# Fitting a helical minibinder around a tyrosine of a TetR/AcrR regulator

One tyrosine on this target touches all three helices of the starting binder. The target is a TetR/AcrR family transcriptional regulator from Pseudomonadota, and the binder is a 71-residue miniprotein. Every structure and binding outcome here is a computed prediction, and none has been measured.

Target sequence: MKAGTEQTGDNTDHQGRRRLTPAEREKQIVDGAIRFFAEVGFEGQTRELAKRLGITQPLLYRYFPSKDSLIERVYLEVFVKRWQPGWDVLIVDRSRSLHDRLTQFYREYTRAIFNYEWVRIFMFAGLKGVNINERYLGIVREKLLRPVCTELREMAGLPSPEVVPLTEEELELAWDLHGGMYYMGIRQWIYHLSVPDDLDGHIDRVVGTFLRGAPETLREHFPSLAPNAPSSSGAN

Starting binder: MTDEEFDEIFELADRAKEIPPEYIAEVEEQFSIQLDAIEDSPGGDDDRRAAAERALRALREFLKRFVRENE

Co-folded model of the target and the binder:
């Protein structure tokens, strides 16, 4: 009869192995849920997750009172917390060329983000309809794509977004760059195809290709942005 | 549910394992089926949390009776 709530002095299970603290148990459940949802998607039942972890469903529910709460934690751990604060600073650091900034960003981003579990969970979320894709891509839009478009305008000699707001059509250029990087993750982790051995060199070339074209595309296809653009009311 | 309520479920479940009947295994299976249905149910997270809490409280009450009747 020594079922104390305080585990001081008896930190082992009935087989002599160390008992998990509540924090360690919570981490075990979260890490297991990430692997589980990466393997089977969000239709996977918590009964099966609990079985894989060697715990009961009541114990799982003590830590996560709904499947929704568990999915929310997976979102925070896999997507939100993996965004590095230094990336916000890097993208806007005009002491470096935009080519150098984007190349360094995507080299770090692809290593930190586009792994097996991340890509599969993101794909399953889209197919199942859980609210992960829109939320995460909202972060990407605000912290990456809008700054990239702002820097493209600066590179092209065009007005800042404070003067002429960014348009959705402009953002599609930045989405294309980002989508190309993401597609390598899909090829590798969804299609099981090879990707370039020298990924860092490949990223540099992709960024270079984008930057050779994007500023001119802004000048040619968004002429109302050009500093010397004639007024459309110039009917004389 | 409180931590104390969960602790009671775990304690009662441990005591129930020392009483060997097929009946307790069937009840555990029915509980799992109920949670599966709750997880797939329409409505919001609040509704699913409330339903899961009711299922856990029902499990607790069942375990109380089962242990009492077989100790």
């Amino acid at each position: 009869m020594k079922a104390g709530t305080e585990q001081t002095g008896d930190n082992t299970d009935h087989q002599g192995r160390r008992r998990l603290t509540p924090a360690e148990r919570e981490k075990q459940i979260v890490d297991g849920a990430i692997r589980f949802f990466a393997e089977v998607g969000f239709e996977g039942q918590t009964r099966e997750l609990a079985k894989r972890l060697g715990i009961t469903q009541p114990l799982l529910y003590r830590y996560f009172p709904s499947k929704d709460s568990l999915i929310e934690r997976v979102y925070l751990e896999v997507f939100v917390k993996r965004w590095q604060p230094g990336w916000d600073v890097l993208i806007v650091d005009r002491s470096r060329s935009l080519h150098d900034r984007l190349t360094q960003f995507y080299r770090e981003y692809t290593r930190a983000i586009f792994n097996y579990e991340w890509v599969r969970i993101f794909m399953f979320a889209g197919l199942k309809g859980v609210n992960i894709n829109e939320r995460y891509l909202g972060i990407v839009r605000e912290k990456l794509l809008r700054p990239v478009c702002t820097e493209l305008r600066e590179m092209a000699g065009l007005p800042s977004p404070e003067v002429v707001p960014l348009t959705e059509e402009e953002l599609e250029l930045a989405w294309d760059l980002h989508g190309g990087m993401y597609y390598m993750g899909i090829r590798q982790w969804i299609y099981h195809l090879s990707v370039p051995d020298d990924l860092d060199g490949h990223i540099d070339r992709v960024v270079g290709t984008f930057l050779r074209g994007a500023p001119e595309t802004l000048r040619e296809h968004f002429p109302s942005l050009a500093p010397n653009a004639p007024s459309s009311s110039g009917a004389n | 549910m409180t931590d104390e309520e969960f602790d009671e479920i775990f304690e009662l479940a441990d005591r129930a394992k020392e009483i060997p009947p097929e009946y307790i295994a069937e009840v555990e299976e029915q509980f799992s089926i109920q949670l599966d249905a709750i997880e797939d149910s329409p409505g919001g997270d609040d509704d699913r949390r409330a339903a899961a809490e009711r299922a856990l409280r029902a499990l607790r009450e069942f375990l109380k009776r089962f242990v009492r009747e077989n100790e």

That tyrosine is Tyr61. From binder helix 1, Phe6 lies against target Tyr61 and Arg62, while Asp3 and Asp7 pair with that arginine. Helix 2 brings Leu35 and Glu39 to the tyrosine, and Glu29 and Asp36 to target Arg47. Helix 3 sets Ala52 against the tyrosine and also reaches target Pro65, Ser66 and Asp68.

## Around the tyrosine

What does D40Q do, trading a helix 2 acid for a longer, neutral amide? The variant comes out behind the start in the prediction. Binder Asp40 only grazes target Gln45, and with glutamine the binder cannot be placed reliably. So faint a contact hardly explains the loss.

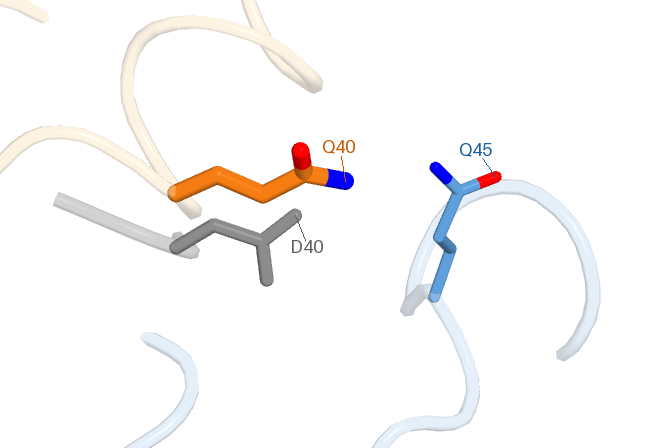
D40Q beside target Gln45, with the old side chain in gray, the new one in orange and target residues in blue. Each close-up shows one of several predicted models, with close polar atoms joined by dashes; only those that persist from model to model count as bonds in the text.

How about F6E, on helix 1? The predicted effect is negative, and the start remains the best design so far. Binder Phe6 rests on target Tyr61 and Arg62, whereas the glutamate variant has no dependable position. An acid might seem to suit an arginine, but it probably cannot replace the ring's broad packing surface.

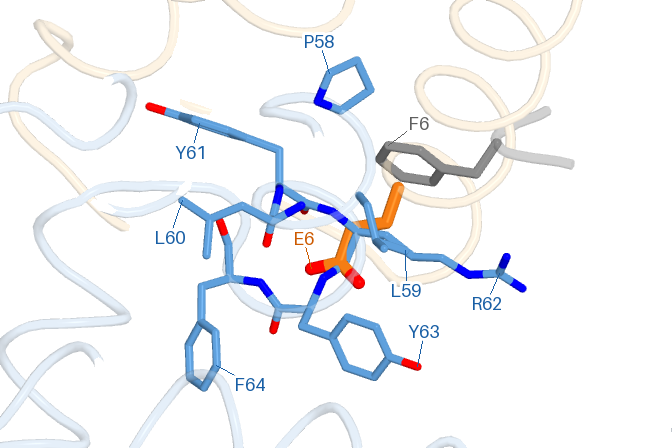
F6E laid onto the earlier design's pose, with target residues including Pro58, Tyr61 and Arg62.

And R49W, on helix 3? It is predicted to destabilize the complex greatly, so it is dropped. Binder Arg49 leans on target Pro65, and with tryptophan the docking becomes uncertain. Aromatic rings often sit well on proline, but this spot may need arginine's flexibility or its charge.

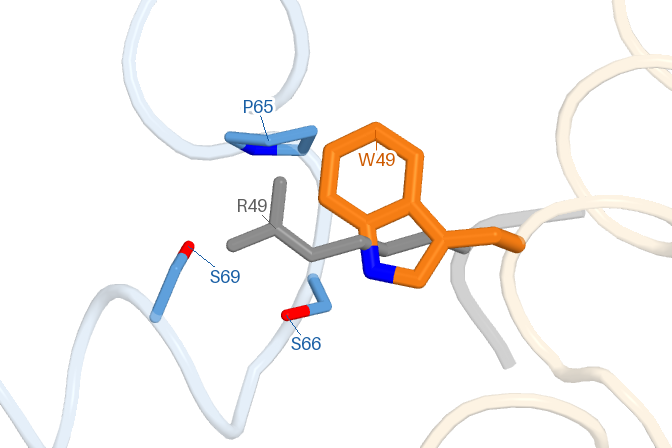
R49W laid onto the earlier design's pose, near target Pro65, Ser66 and Ser69.

## Helices 2 and 3 across the site

What follows from I33E, which swaps a hydrocarbon side chain on helix 2 for an acid? The variant comes out ahead in the prediction and becomes the best design so far. Both residues merely brush target Arg47, so no new bond accounts for the gain. A negative charge may simply be a better neighbor for that arginine, since electrostatic attraction needs no direct contact.

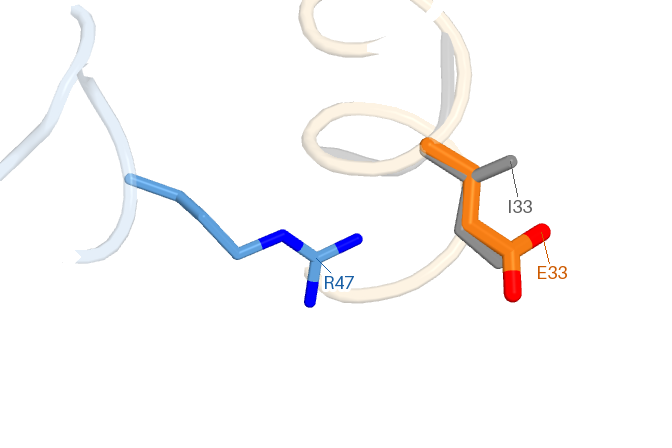
I33E next to target Arg47.

With Glu33 carried forward, how does E29P/L59M fare? It falls far behind in the prediction. Binder Met59 settles onto target Pro58, which the leucine only skimmed, and binder Leu56 reaches target Tyr61. However, the salt bridge from binder Glu29 to target Arg47 disappears, binder Phe31 leaves target Pro58, and binder Ser32 loses its hydrogen bond to target Gln57. Proline may disturb helix 2, though neither mutation is tested alone.

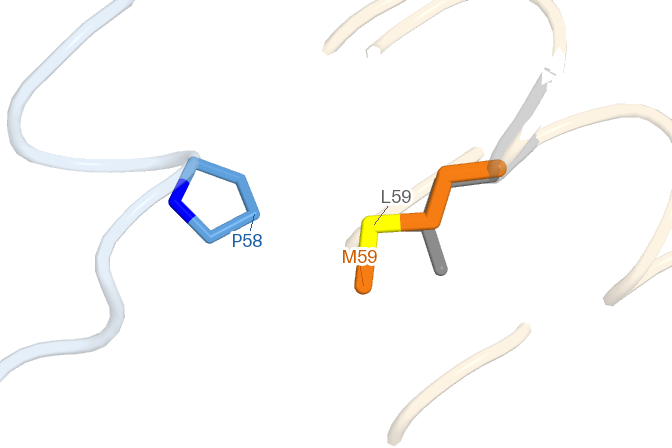
Binder mutation L59M beside target Pro58.

What should we expect of L35P/R49D? The predicted effect is strongly negative. Binder Leu35 normally covers target Gln57 and Tyr61, and binder Arg49 meets target Pro65; the variant yields no trustworthy arrangement. A proline within a helix removes a backbone hydrogen bond, and the new aspartate adds negative charge on the side facing target Asp68. Either could be responsible.

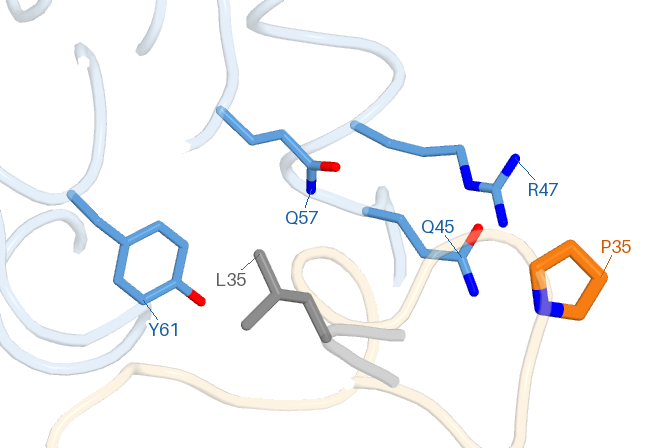
L35P laid onto the earlier design's pose, among target Gln45, Arg47, Gln57 and Tyr61.

What about L35M at the same helix 2 position? It is predicted to stabilize the complex, and Met35 joins Glu33 in the best design so far. Methionine keeps leucine's contacts with target Gln57 and Tyr61, and binder Phe31 now also touches Gln57. An unbranched, flexible side chain plausibly molds to this surface better while still favoring a helix.

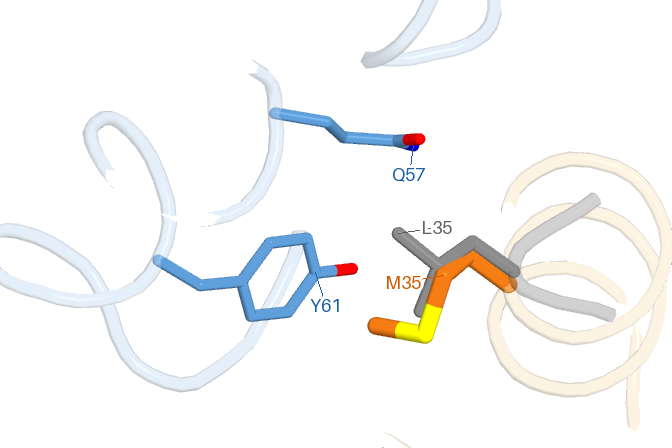
L35M with target Gln57 and Tyr61.

## Polar contacts at target Arg62, Gln57 and Ser66

What happens when D3N/D7Y replaces both acids that pair with target Arg62? The prediction is essentially unchanged, and the mutations are not kept. Binder Asn3 makes a hydrogen bond to the arginine, while binder Tyr7 only grazes it and target Gln7. Both salt bridges are gone, which suggests that they contribute little or that the new side chains compensate.

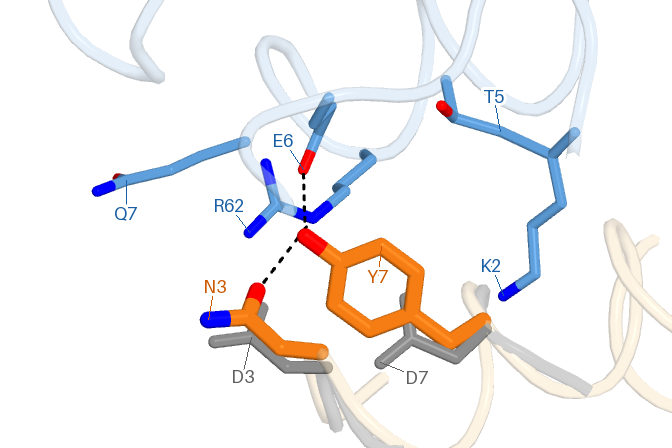
D3N/D7Y with target residues including Gln7 and Arg62.

How does S32T, one added methyl group on helix 2, play out? It is predicted to destabilize the complex severely. Threonine still lies against target Arg47 but lacks serine's hydrogen bond to target Gln57. Binder Asp36 gains packing on Arg47, yet binder Glu29 loses its salt bridge there and binder Phe31 parts from Gln57. The likely lesson is that this position has room for little more than serine.

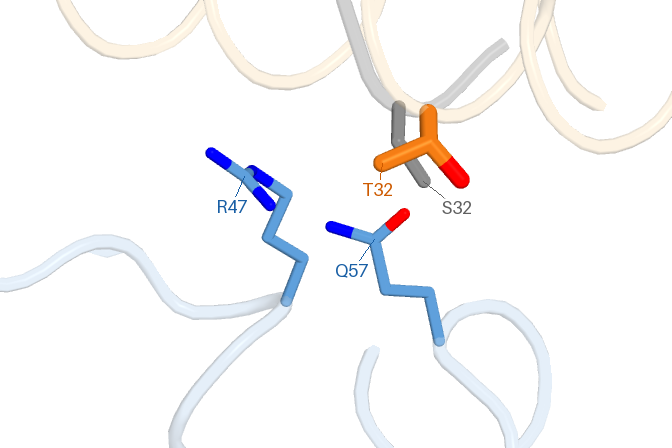
S32T with target Arg47 and Gln57.

Where does K17L/D45Y land? It comes out far behind the best design so far in the prediction. Binder Lys17 has no lasting contact with the target, whereas binder Asp45 hydrogen-bonds to target Ser66 and sits against target Asp68 despite their like charges. Tyrosine would remove that repulsion, yet the variant cannot be docked with confidence. Losing a compact partner for Ser66 is a plausible cause, but K17L could also affect the binder's fold.

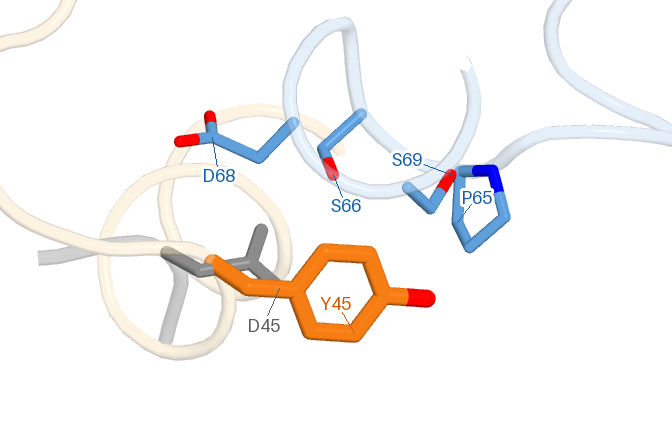
D45Y laid onto the earlier design's pose, near target Pro65, Ser66, Asp68 and Ser69.

## Helices 1 and 3, from target Tyr61 to Asp68

What comes of F6V, which keeps the position hydrophobic but shrinks it? The predicted effect is negative, so Phe6 stays. Valine reaches target Arg62 but no longer Tyr61, and binder Asp3 loses its salt bridge to the arginine. Hydrophobic character alone seems insufficient without the ring's reach.

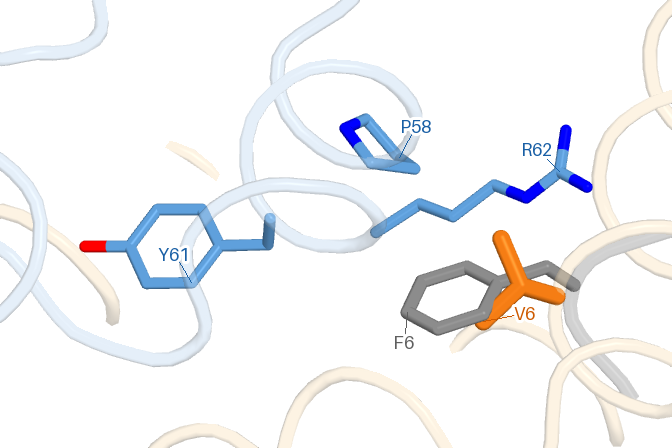
F6V with target Pro58, Tyr61 and Arg62.

And if R48D/R49D reverses two charges on helix 3? The variant trails by a wide margin in the prediction. Binder Arg48 ordinarily forms a salt bridge with target Asp68 while Arg49 rests on target Pro65, and with two aspartates no reliable complex emerges. Repulsion from Asp68 is a reasonable inference, although the share of each mutation is unknown.

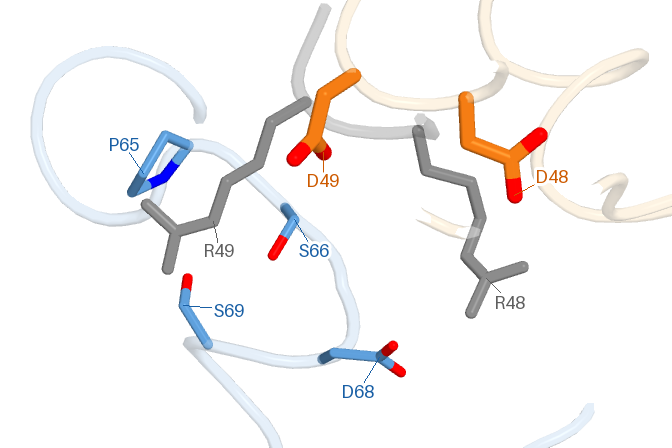
R48D/R49D with target Pro65, Ser66, Asp68 and Ser69.

## Beside target Arg47 and Arg62

What does shortening an acid with E33D do? The variant comes out about level in the prediction, and Glu33 is retained. Aspartate forms a salt bridge with target Arg47, which glutamate only brushes, and binder Ser32 adds a backbone hydrogen bond to the same arginine. Extra contacts need not mean a better design: either acid may supply the nearby negative charge that seems useful here.

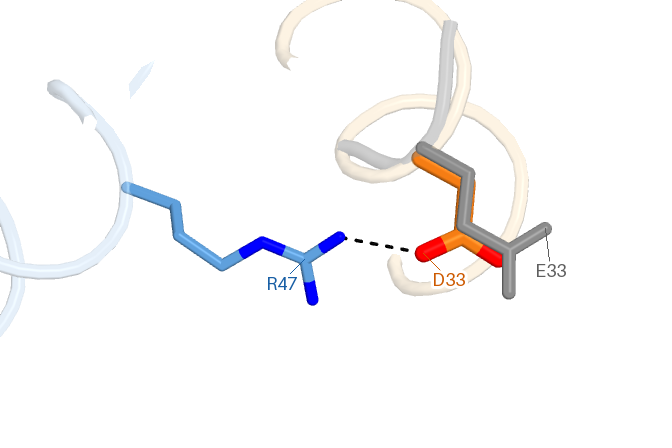
E33D beside target Arg47.

How does D3P/P20D fare, with one mutation at the start of helix 1 and one in the following loop? The predicted effect is positive, and both enter the best design so far. Binder Pro3 gives up the salt bridge to target Arg62 and scarcely meets it, while position 20 has no steady target contact before or after. Elsewhere, binder Phe6 gains packing on target Pro58, and binder Leu56 on target Tyr61. Proline is well tolerated in a helix's first turn, and the binder may now seat more snugly, but neither mutation can take the credit alone.

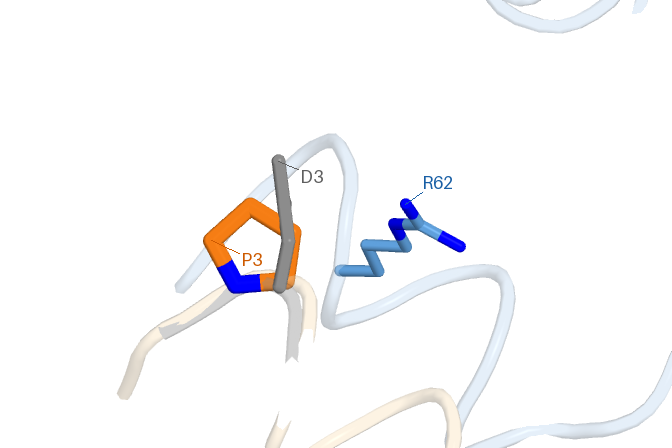
D3P beside target Arg62.

On that background, what does S32R bring? It is predicted to destabilize the complex greatly. Binder Arg32 still touches target Arg47, but it puts two positive charges together and loses the hydrogen bond to target Gln57. A new salt bridge from binder Glu39 to target Lys67 does not make up the difference. As with threonine, a larger residue appears unable to reproduce serine's fit.

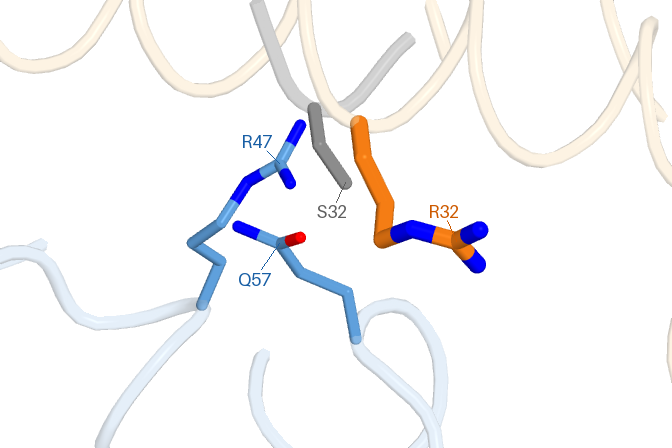
S32R with target Arg47 and Gln57.

What of F6L, which offers more bulk than valine but no ring? It comes out far behind in the prediction. Binder Phe6 by now spans target Pro58, Tyr61 and Arg62, and leucine keeps only the arginine, although binder Ile9 picks up Pro58. Together with the glutamate and valine variants, this suggests that the flat aromatic ring is what fits the patch.

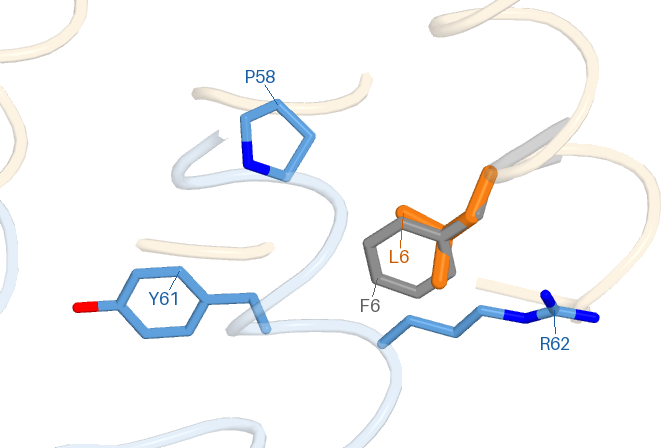
F6L with target Pro58, Tyr61 and Arg62.

## The whole interface

The best design overall carries D3P/P20D/I33E/L35M. It comes out far ahead of the start in the prediction, with a confidently modelled interface.

Its sequence: MTPEEFDEIFELADRAKEIDPEYIAEVEEQFSEQMDAIEDSPGGDDDRRAAAERALRALREFLKRFVRENE

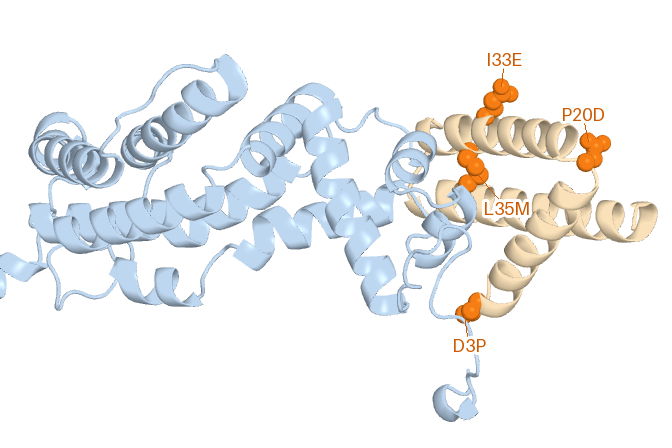
The whole final complex, with the target in pale blue, the binder in pale orange and side chains that differ from the start as orange spheres.

So what does this target want? The predictions favor a hydrophobic cover over target Pro58 and Tyr61, with an aromatic ring at binder position 6 and a flexible methionine at 35. Binder Phe10, Phe31, Ala52 and Leu56 complete that cover, and Glu39 hydrogen-bonds to target Thr46 and Tyr61, though none of these is varied.

Around this center, the predictions favor a small serine at binder position 32 to bond with target Gln57, and acids near target Arg47, as at binder positions 29, 33 and 36. They also favor keeping binder Asp40, which in the best design hydrogen-bonds to target Gln45. On helix 3, the favored arrangement pairs binder Asp45 with target Ser66, Arg48 with Asp68, and Arg49 with Pro65. The salt bridges to target Arg62 look more negotiable.

The changes to avoid, on these predictions, are removing the ring at binder position 6, enlarging 32 and putting tryptophan at 49. Proline within helix 2, tyrosine at 45 and acids at 48 and 49 also look unfavorable, though that evidence comes only from paired mutations.